A nanobody against MrfJ, substitution by substitution

The surface that the binder covers on the bacterial protein MrfJ is mostly helical, with a loop from the end of the chain alongside. It mixes aromatic side chains with acidic and basic ones. The binder is a nanobody of 119 residues, whose three variable loops, CDR1, CDR2 and CDR3, stand on a conserved framework. Every structure and binding effect described here is computed, and none is measured.

Target sequence: METEYIYFCVGTRIKEKRKYLGLSIVRLAEDMGITQQQFNRYERGTSRISIHYLMYLAEMFHVPVDYFFDQE

Starting nanobody: QVQLQESGGGLVQAGGSLRLSCAASGFTYRFIIKGWYRQAPGKEREFVAAINRSGLTFYADSVKGRFTISRDNAKNTVYLQMNSLKPEDTAVYYCAALTFTTRRYEAYWGQGTQVTVSS

Folding the sequences together gives this model.
């Protein structure tokens, strides 16, 4: 269950930073080649986001990739 | 100076209920996740429940259906309603909060409140 909690925390950080930067789900999902529904699942932590998508989001948000994890 | 203060612990019979509260003070507007952990004697601290800023909740399997996390944003307080309590729920319960930063998160912990469930 620790893994599921990790993705809950990661998704929370994605949403909070996206909102802080004023970025839309529509444009991010399009750039990533996924649906808005799938992006929403990543933000809710109900789907496990892959490292490639996290690296993309880290670049777009101008943060290191470890920004999205519990421990740092 | 962020501070978390738990209350509401105590002794209760199996099958009973308790409601824990965690009042926060300081720069609480930066919290993005609030939650509860517990530690039983001789065991490692384990996750119980969490709620994020959007109101989404997450529960450990052992408490699903029995415990409910909620919040009152006006009071900077998070609650844990514990129903159908079992002796294995006996533990010190800790409130925890995560802050938002530009590069990493920080975790804040309360001092804990004892919950004892007798058979």
């Amino acid at each position: 269950m620790e893994t599921e909690y990790i993705y809950f925390c990661v998704g929370t950080r994605i949403k909070e930073k996206r909102k802080y930067l004023g970025l839309s789900i529509v444009r991010l999902a399009e750039d990533m080649g996924i649906t808005q529904q799938q992006f929403n699942r990543y933000e809710r932590g109900t789907s496990r986001i892959s490292i490639h998508y996290l690296m993309y989001l880290a670049e777009m948000f101008h943060v290191p990739v470890d920004y999205f994890f519990d421990q740092e | 100076q962020v501070q978390l203060q738990e209350s509401g612990g105590g002794l209760v019979q199996a099958g009973g209920s308790l409601r824990l509260s965690c009042a926060a003070s300081g720069f609480t507007y930066r919290f993005i996740i609030k939650g509860w952990y517990r530690q039983a004697p001789g065991k490692e601290r384990e996750f119980v429940a969490a709620i994020n800023r959007s109101g989404l909740t997450f529960y450990a399997d052992s408490v699903k259906g029995r415990f409910t996390i909620s919040r009152d944003n006006a009071k900077n307080t998070v609650y844990l309603q514990m129903n159908s309590l079992k002796p294995e729920d006996t533990a010190v319960y800790y409130c925890a909060a995560l802050t938002f930063t530009t590069r990493r998160y920080e975790a804040y912990w309360g001092q804990g409140t004892q919950v004892t469930v007798s058979s």

Numbering runs sequentially along each chain and follows no antibody scheme. Target residues are marked as such, and all others belong to the binder. Each round makes one or more substitutions in the parent, meaning the best design so far.

1. The modelled interface after L98->F + F100->L is plausibly less stable. These substitutions exchange an aliphatic and an aromatic side chain within CDR3. Neither version settles reliably on the target, so contacts cannot explain the difference. The starting design remains the parent.

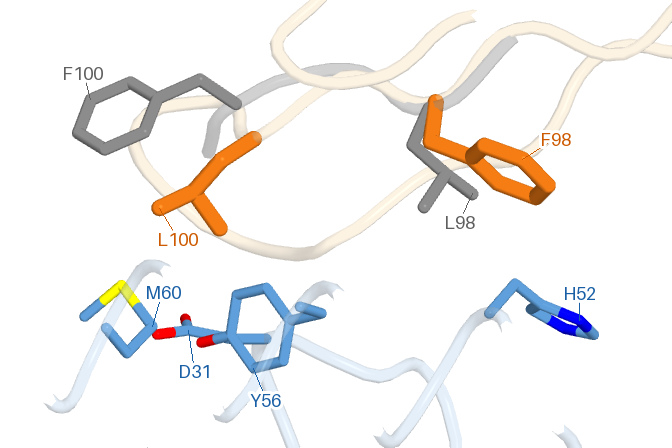
L98->F + F100->L near target D31, H52, Y56 and M60, with the parent laid onto the variant's pose, old side chains gray, new ones orange and target residues blue. In every panel, a dashed line is a polar contact in that particular model; the text counts only contacts that most of the models share.

2. With F31->I + S54->G in place, the binder is predicted to underperform the parent. CDR1 loses an aromatic ring, and CDR2 trades a small polar residue for flexible glycine. The binding geometry is again uncertain, and both substitutions are dropped.

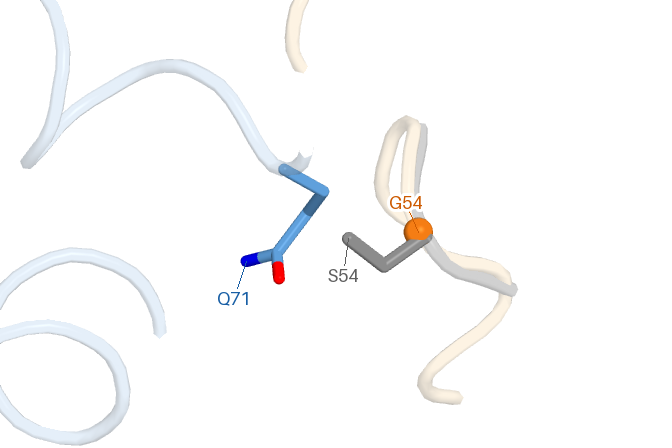
S54->G near target Q71, with the parent laid onto the variant's pose.

3. The thing to know about I32->K + F58->I + T101->I + Y105->E is that it weakens the predicted interaction. The set alters all three loops and puts charges in place of two largely hydrophobic side chains. With no dependable placement to interpret, the cause stays open, and the parent is kept.

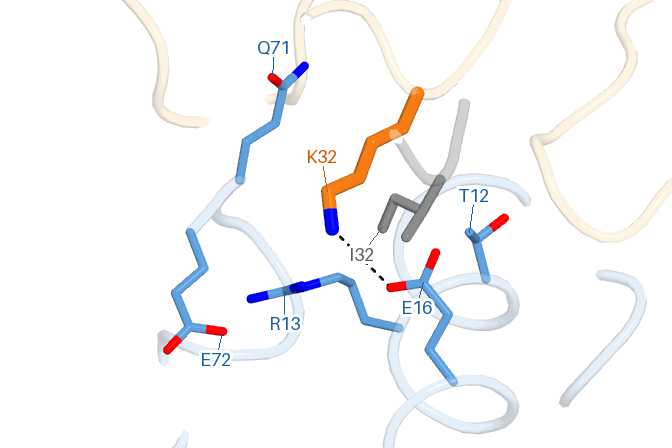
I32->K with target T12, R13, E16, Q71 and E72.

4. With L56->N introduced, the computed affinity for the target falls. A CDR2 leucine becomes a polar amide of similar size, but neither can be assigned trustworthy contacts. The starting design carries on.

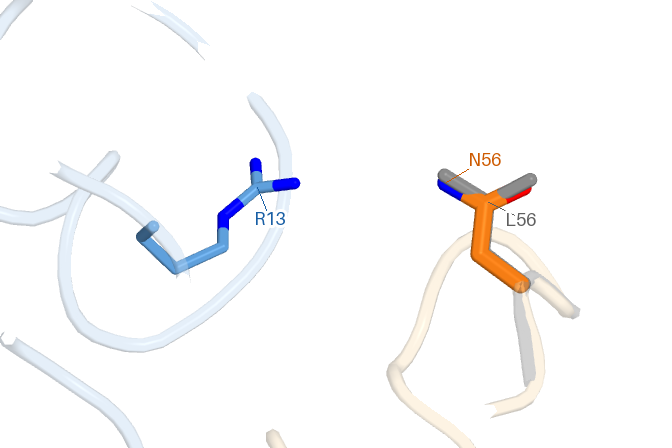
L56->N near target R13, with the parent laid onto the variant's pose.

5. Note on F58->V + R103->G + Y105->L + A107->R: predicted binding goes up sharply. The nanobody now takes a well-defined position. V58 in CDR2 rests against target E4, Y5 and F8. In CDR3, G103 grazes target K17 and Y20, L105 lies against target R13 and Y67, and R107 meets target E72, although it also sits near the like charge of target R13. Three smaller side chains may let the surfaces approach more closely, but no single substitution can take the credit. This variant becomes the parent.

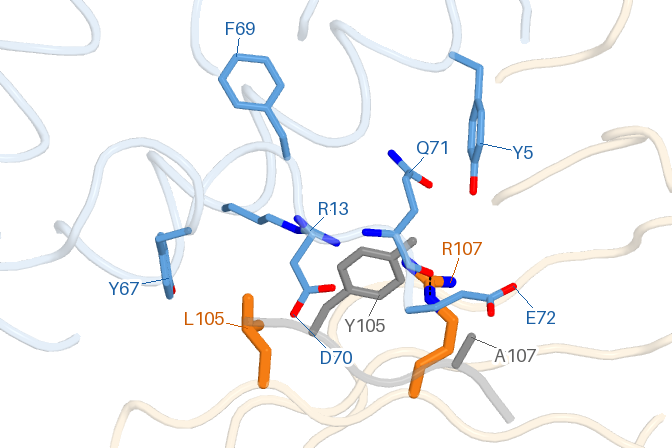
Y105->L + A107->R with target Y5, R13, Y67, D70 and E72.

6. G103->Y, applied to this parent, yields a binder predicted to be looser. Glycine's light contact with target K17 and Y20 gives way to equally light contact with target H62, V63, P64 and Y67, while T102 gains a backbone hydrogen bond to target K17. The ring finds little to lean on, and the loop may need glycine's conformational freedom. G103 stays.

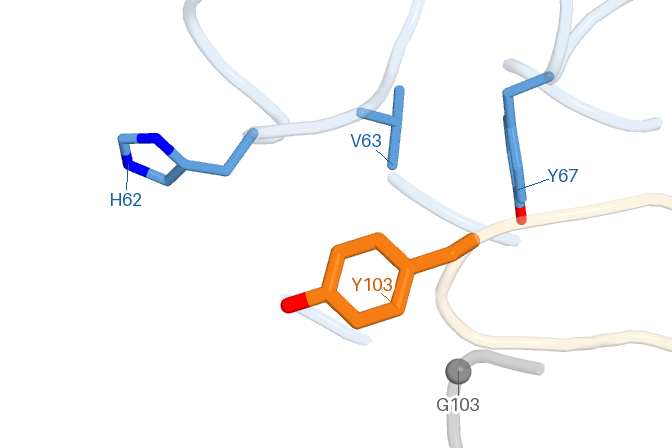
G103->Y near target H62, V63 and Y67, with the parent laid onto the variant's pose.

7. The modelled interface after I32->Y is plausibly far less stable. In the parent, this CDR1 isoleucine sits against target T12 and E16, one helical turn apart. With tyrosine, the nanobody can no longer be placed reliably, perhaps because the long, rigid side chain does not fit against the helix. I32 is retained.

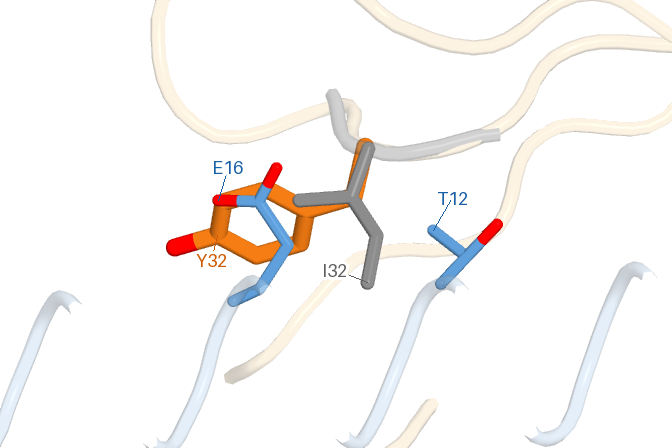
I32->Y near target T12 and E16, with the variant laid onto the parent's pose.

8. With R30->P + K34->M + L98->S + T102->F in place, the binder appears in the prediction to underperform the parent. CDR1 positions 30 and 34 make no lasting contact before or after, while positions 98 and 102 lose faint contacts with target R13 and Y20, respectively. Elsewhere, I32 loses its packing against target T12, F100 shifts from target E16 to target Y67, and R107 moves clear of target R13. Any relief of repulsion there seems insufficient, and the set is discarded.

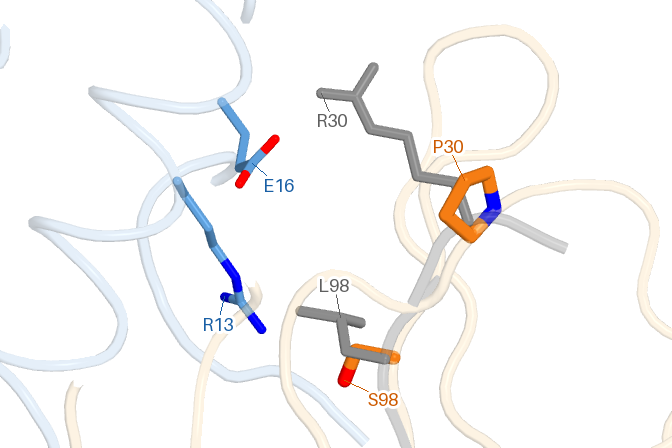
R30->P + L98->S with target R13 and E16.

9. The thing to know about V58->A + Y59->R + G103->Y + R107->K is that it is expected to weaken the interaction. A58 keeps target E4 and F8 but no longer reaches target Y5, against which Y37 also stops packing. R59 turns a glancing contact with target E4 into a backbone hydrogen bond, K107 forms a salt bridge with target D70, and Y103 only brushes target Y67. Lost packing around target Y5 may outweigh the polar gains. The parent stands.

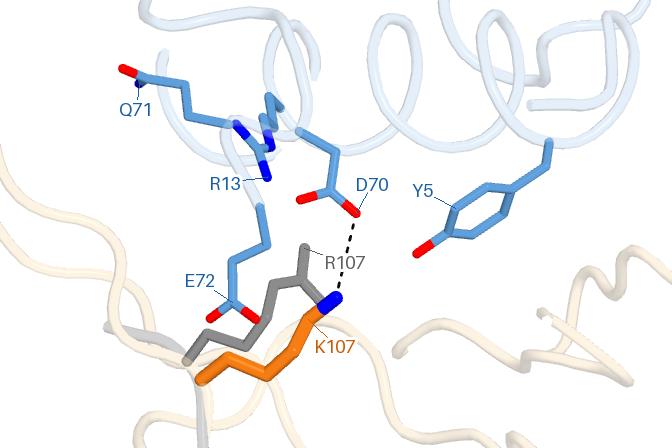
R107->K with target Y5, R13, D70, Q71 and E72.

10. With F100->D introduced, the predicted affinity rises. The CDR3 phenylalanine lies against target E16, K17 and Y20, whereas aspartate sits against target R13 and forms a salt bridge with it. L98 and L105 also settle onto target D70. The charge pairing and the adjusted loop seem to repay the loss of I32's packing against target T12 and E16, and of Y37's hydrogen bond to target Y5. D100 is carried forward in the new parent.

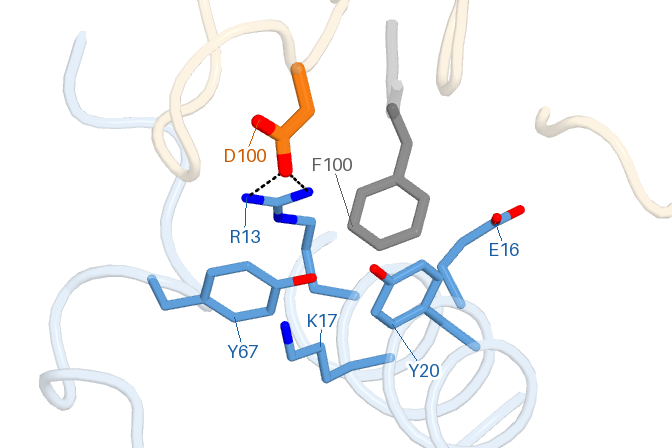
F100->D with target R13, E16, K17, Y20 and Y67.

11. Note on L56->N + G103->Y + R104->S + R107->L: predicted binding goes down steeply. In the current parent, R104 and R107 form salt bridges with target D66 and D70, respectively, and their neutral replacements only skim the surface. N56 has less contact with target R44 than leucine does, and Y103 makes only marginal contacts. Removing two positive charges from beside this acidic stretch is a likely cost, though it is not tested separately. The parent is unchanged.

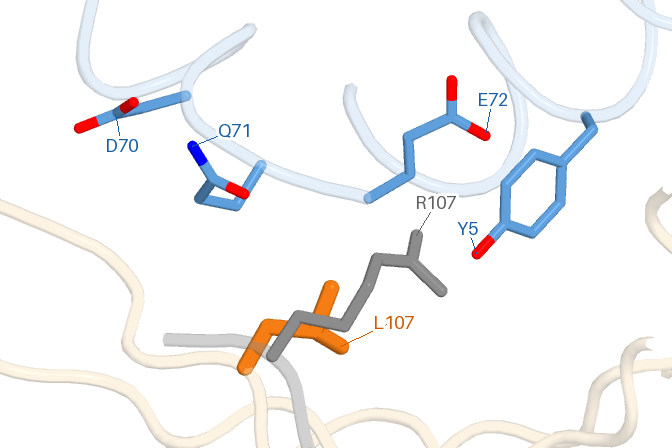
R107->L with target Y5, D70, Q71 and E72.

12. R30->K + I33->V + G103->L + R107->Y, applied to the parent, yields a much looser binder in the prediction. Y107 lies against target D70 and E72 and hydrogen bonds to the former, but a neutral phenol cannot supply arginine's salt bridge. In CDR1, the shorter V33 keeps target F8 and T12 while losing target C9. K30 and L103 give up what little contact their predecessors have. Lost charge pairing and thinner packing may both contribute, and nothing is kept.

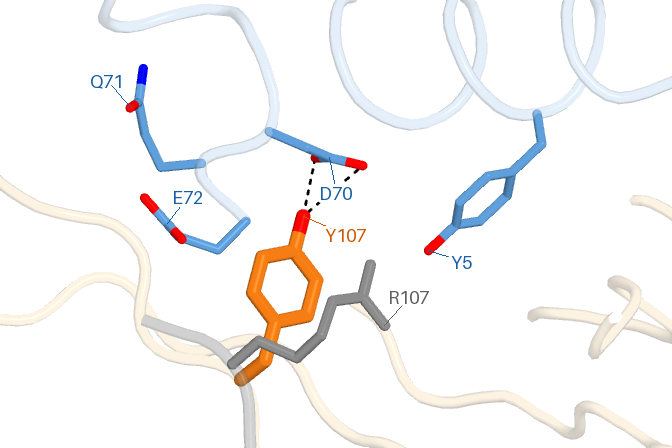
R107->Y with target Y5, D70, Q71 and E72.

13. The computed interface after L56->N + D100->S + G103->Y + L105->F is plausibly less stable. F105 adds target C9 and F69 to leucine's contacts with target R13 and D70. N56 stays against target R44, and Y103 remains peripheral. Serine at 100, however, forfeits the salt bridge to target R13, and L98 comes away from target D70. Broader aromatic contact apparently fails to compensate, so the parent continues.

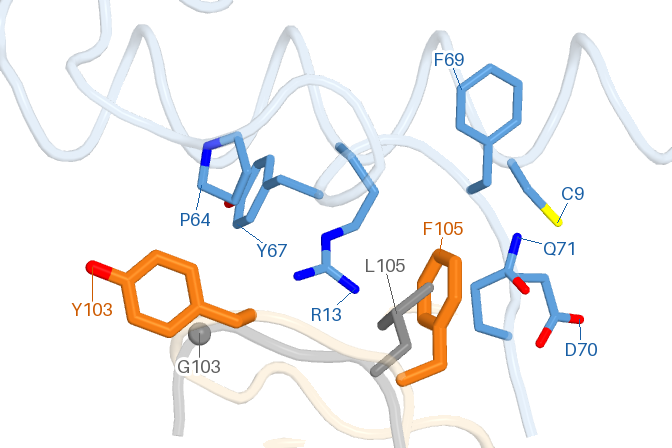
G103->Y + L105->F with target C9, R13, Y67, F69 and D70.

14. With R53->L + L98->T in place, the binder is expected to underperform the parent. L53 in CDR2 still contacts target E16, but without arginine's salt bridge. T98 gives up leucine's packing against target D70 and merely grazes target R13. The unchanged D100 also loses its salt bridge to target R13, which shows how substitutions can disturb contacts beyond their own. Neither is adopted.

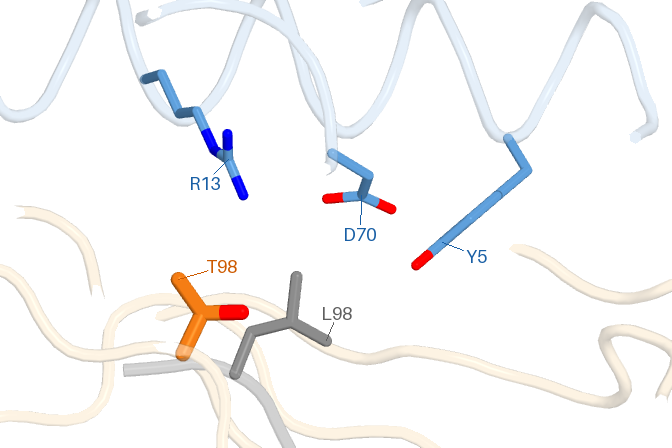
L98->T with target Y5, R13 and D70.

15. The thing to know about N52->Y + S54->Q + Y59->L + R107->I is that it greatly weakens the modelled interaction. In the parent's CDR2, N52 fits against target F8 and T12 and hydrogen bonds to the threonine, while S54 and Y59 lightly touch target K15 and E4. The variant has no reliable placement. Crowding at 52 and removal of the charge facing target D70 are reasonable suspects, judging from the parent's contacts alone. The set is dropped.

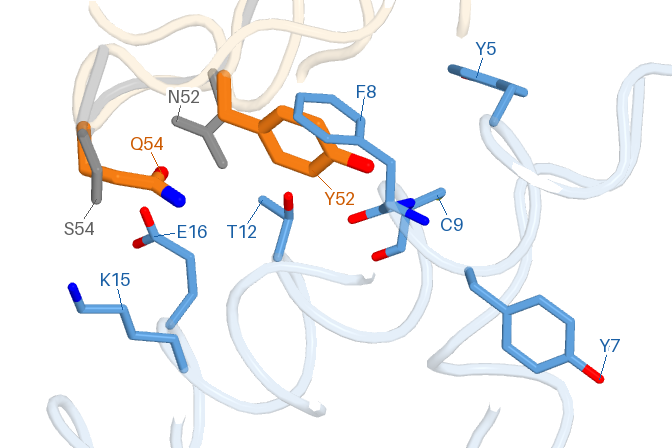
N52->Y + S54->Q near target F8, T12 and K15, with the variant laid onto the parent's pose.

16. With I51->L + L98->V + G103->D + R104->Y introduced, the computed affinity falls a long way. Position 51 in CDR2 brushes target F8 either way, and D103 makes only faint contacts. Y104 loses the salt bridge to target D66, positions 98 and 105 stop packing against target D70, and D100 parts from target R13. Much of CDR3 seems to loosen at once, and the parent is retained.

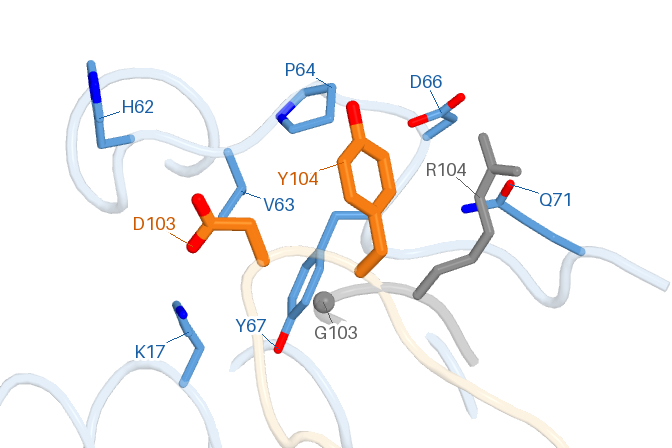
G103->D + R104->Y with target K17, H62, V63, D66, Y67 and Q71.

17. Note on L56->N + T102->F: predicted binding goes up. N56 rests against target R44 as leucine does, and position 102 has no persistent contact with either side chain. The visible gain is a backbone hydrogen bond from G103 to target R13, which may reflect a change in CDR3 shape. Both substitutions appear earlier in unsuccessful variants, so context seems to matter, and neither is tested alone on this parent. The pair is carried forward.

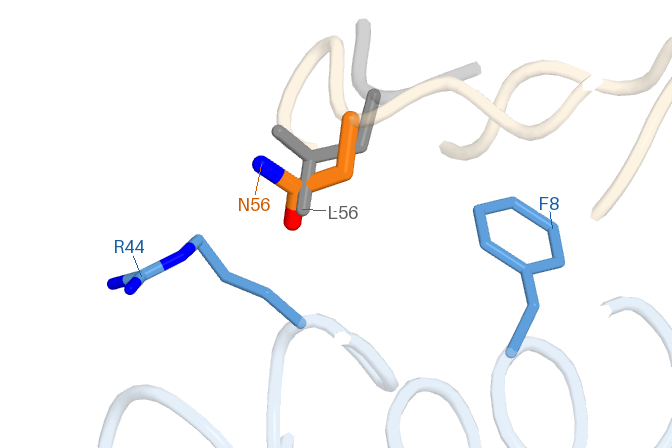
L56->N with target F8 and R44.

18. T57->V, applied to the new parent, yields a binder predicted to be about equivalent. Valine replaces threonine's hydroxyl with a methyl group, and either residue at this CDR2 position only skims target F8. D61 gains a backbone hydrogen bond to target E2 without evident benefit. The parent keeps T57.

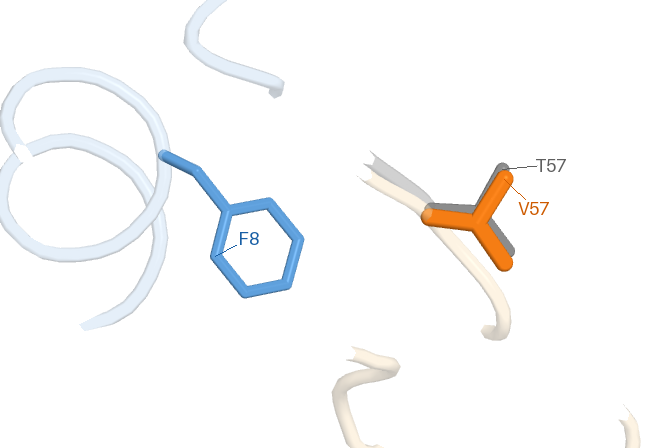
T57->V with target F8.

19. The modelled interface after L98->S is plausibly less stable. Leucine lies against target D70, whereas the short, polar serine has no lasting contact with the target. This single substitution suggests that leucine's reach and nonpolar bulk matter, consistent with the mixed sets containing serine, threonine or valine here. L98 stays.

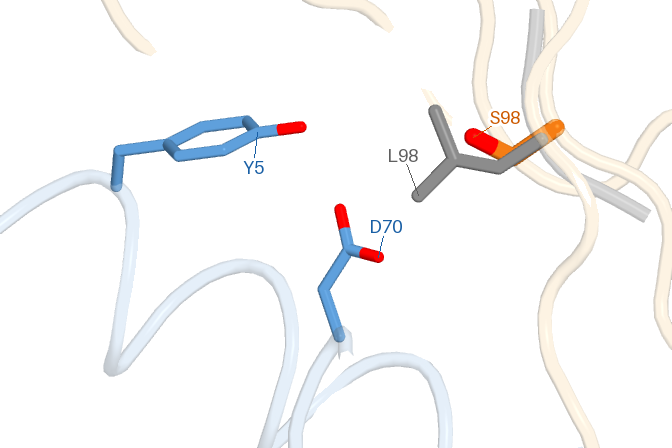
L98->S with target Y5 and D70.

The best design overall comes from round 17 and is predicted to bind far better than the start, with a confidently modelled interface. It carries L56->N + F58->V + F100->D + T102->F + R103->G + Y105->L + A107->R.

Final nanobody: QVQLQESGGGLVQAGGSLRLSCAASGFTYRFIIKGWYRQAPGKEREFVAAINRSGNTVYADSVKGRFTISRDNAKNTVYLQMNSLKPEDTAVYYCAALTDTFGRLERYWGQGTQVTVSS

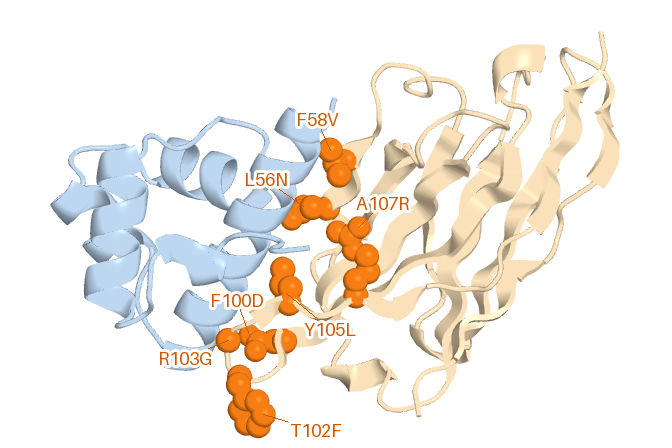
The whole final complex, with the target pale blue, the binder pale orange and side chains that differ from the start as orange spheres.

Along the target's first helix, the predictions favor compact, largely nonpolar side chains. I33 covers target F8, C9 and T12, A50 and V58 cover target Y5 and F8, and I32 meets target E16. Framework F47 adds a ring against target Y5. Polar partners surround this patch: N52 and S54 hydrogen bond to target T12 and K15, while R53 and K64 pair with target E16 and E4.

In CDR3, the predictions favor matched charges supported by leucines. That means an acid at 100 for target R13, arginine at 107 for target D70, and probably arginine at 104, which pairs with target D66 in an intermediate parent. L98 and L105 supply packing, and glycine at 103 offers its backbone to target R13. Single substitutions argue against tyrosine at 32 or 103 and serine at 98. Mixed sets argue, less directly, against enlarging 52, shortening 33 or 58, and neutralizing 53, 100, 104 or 107.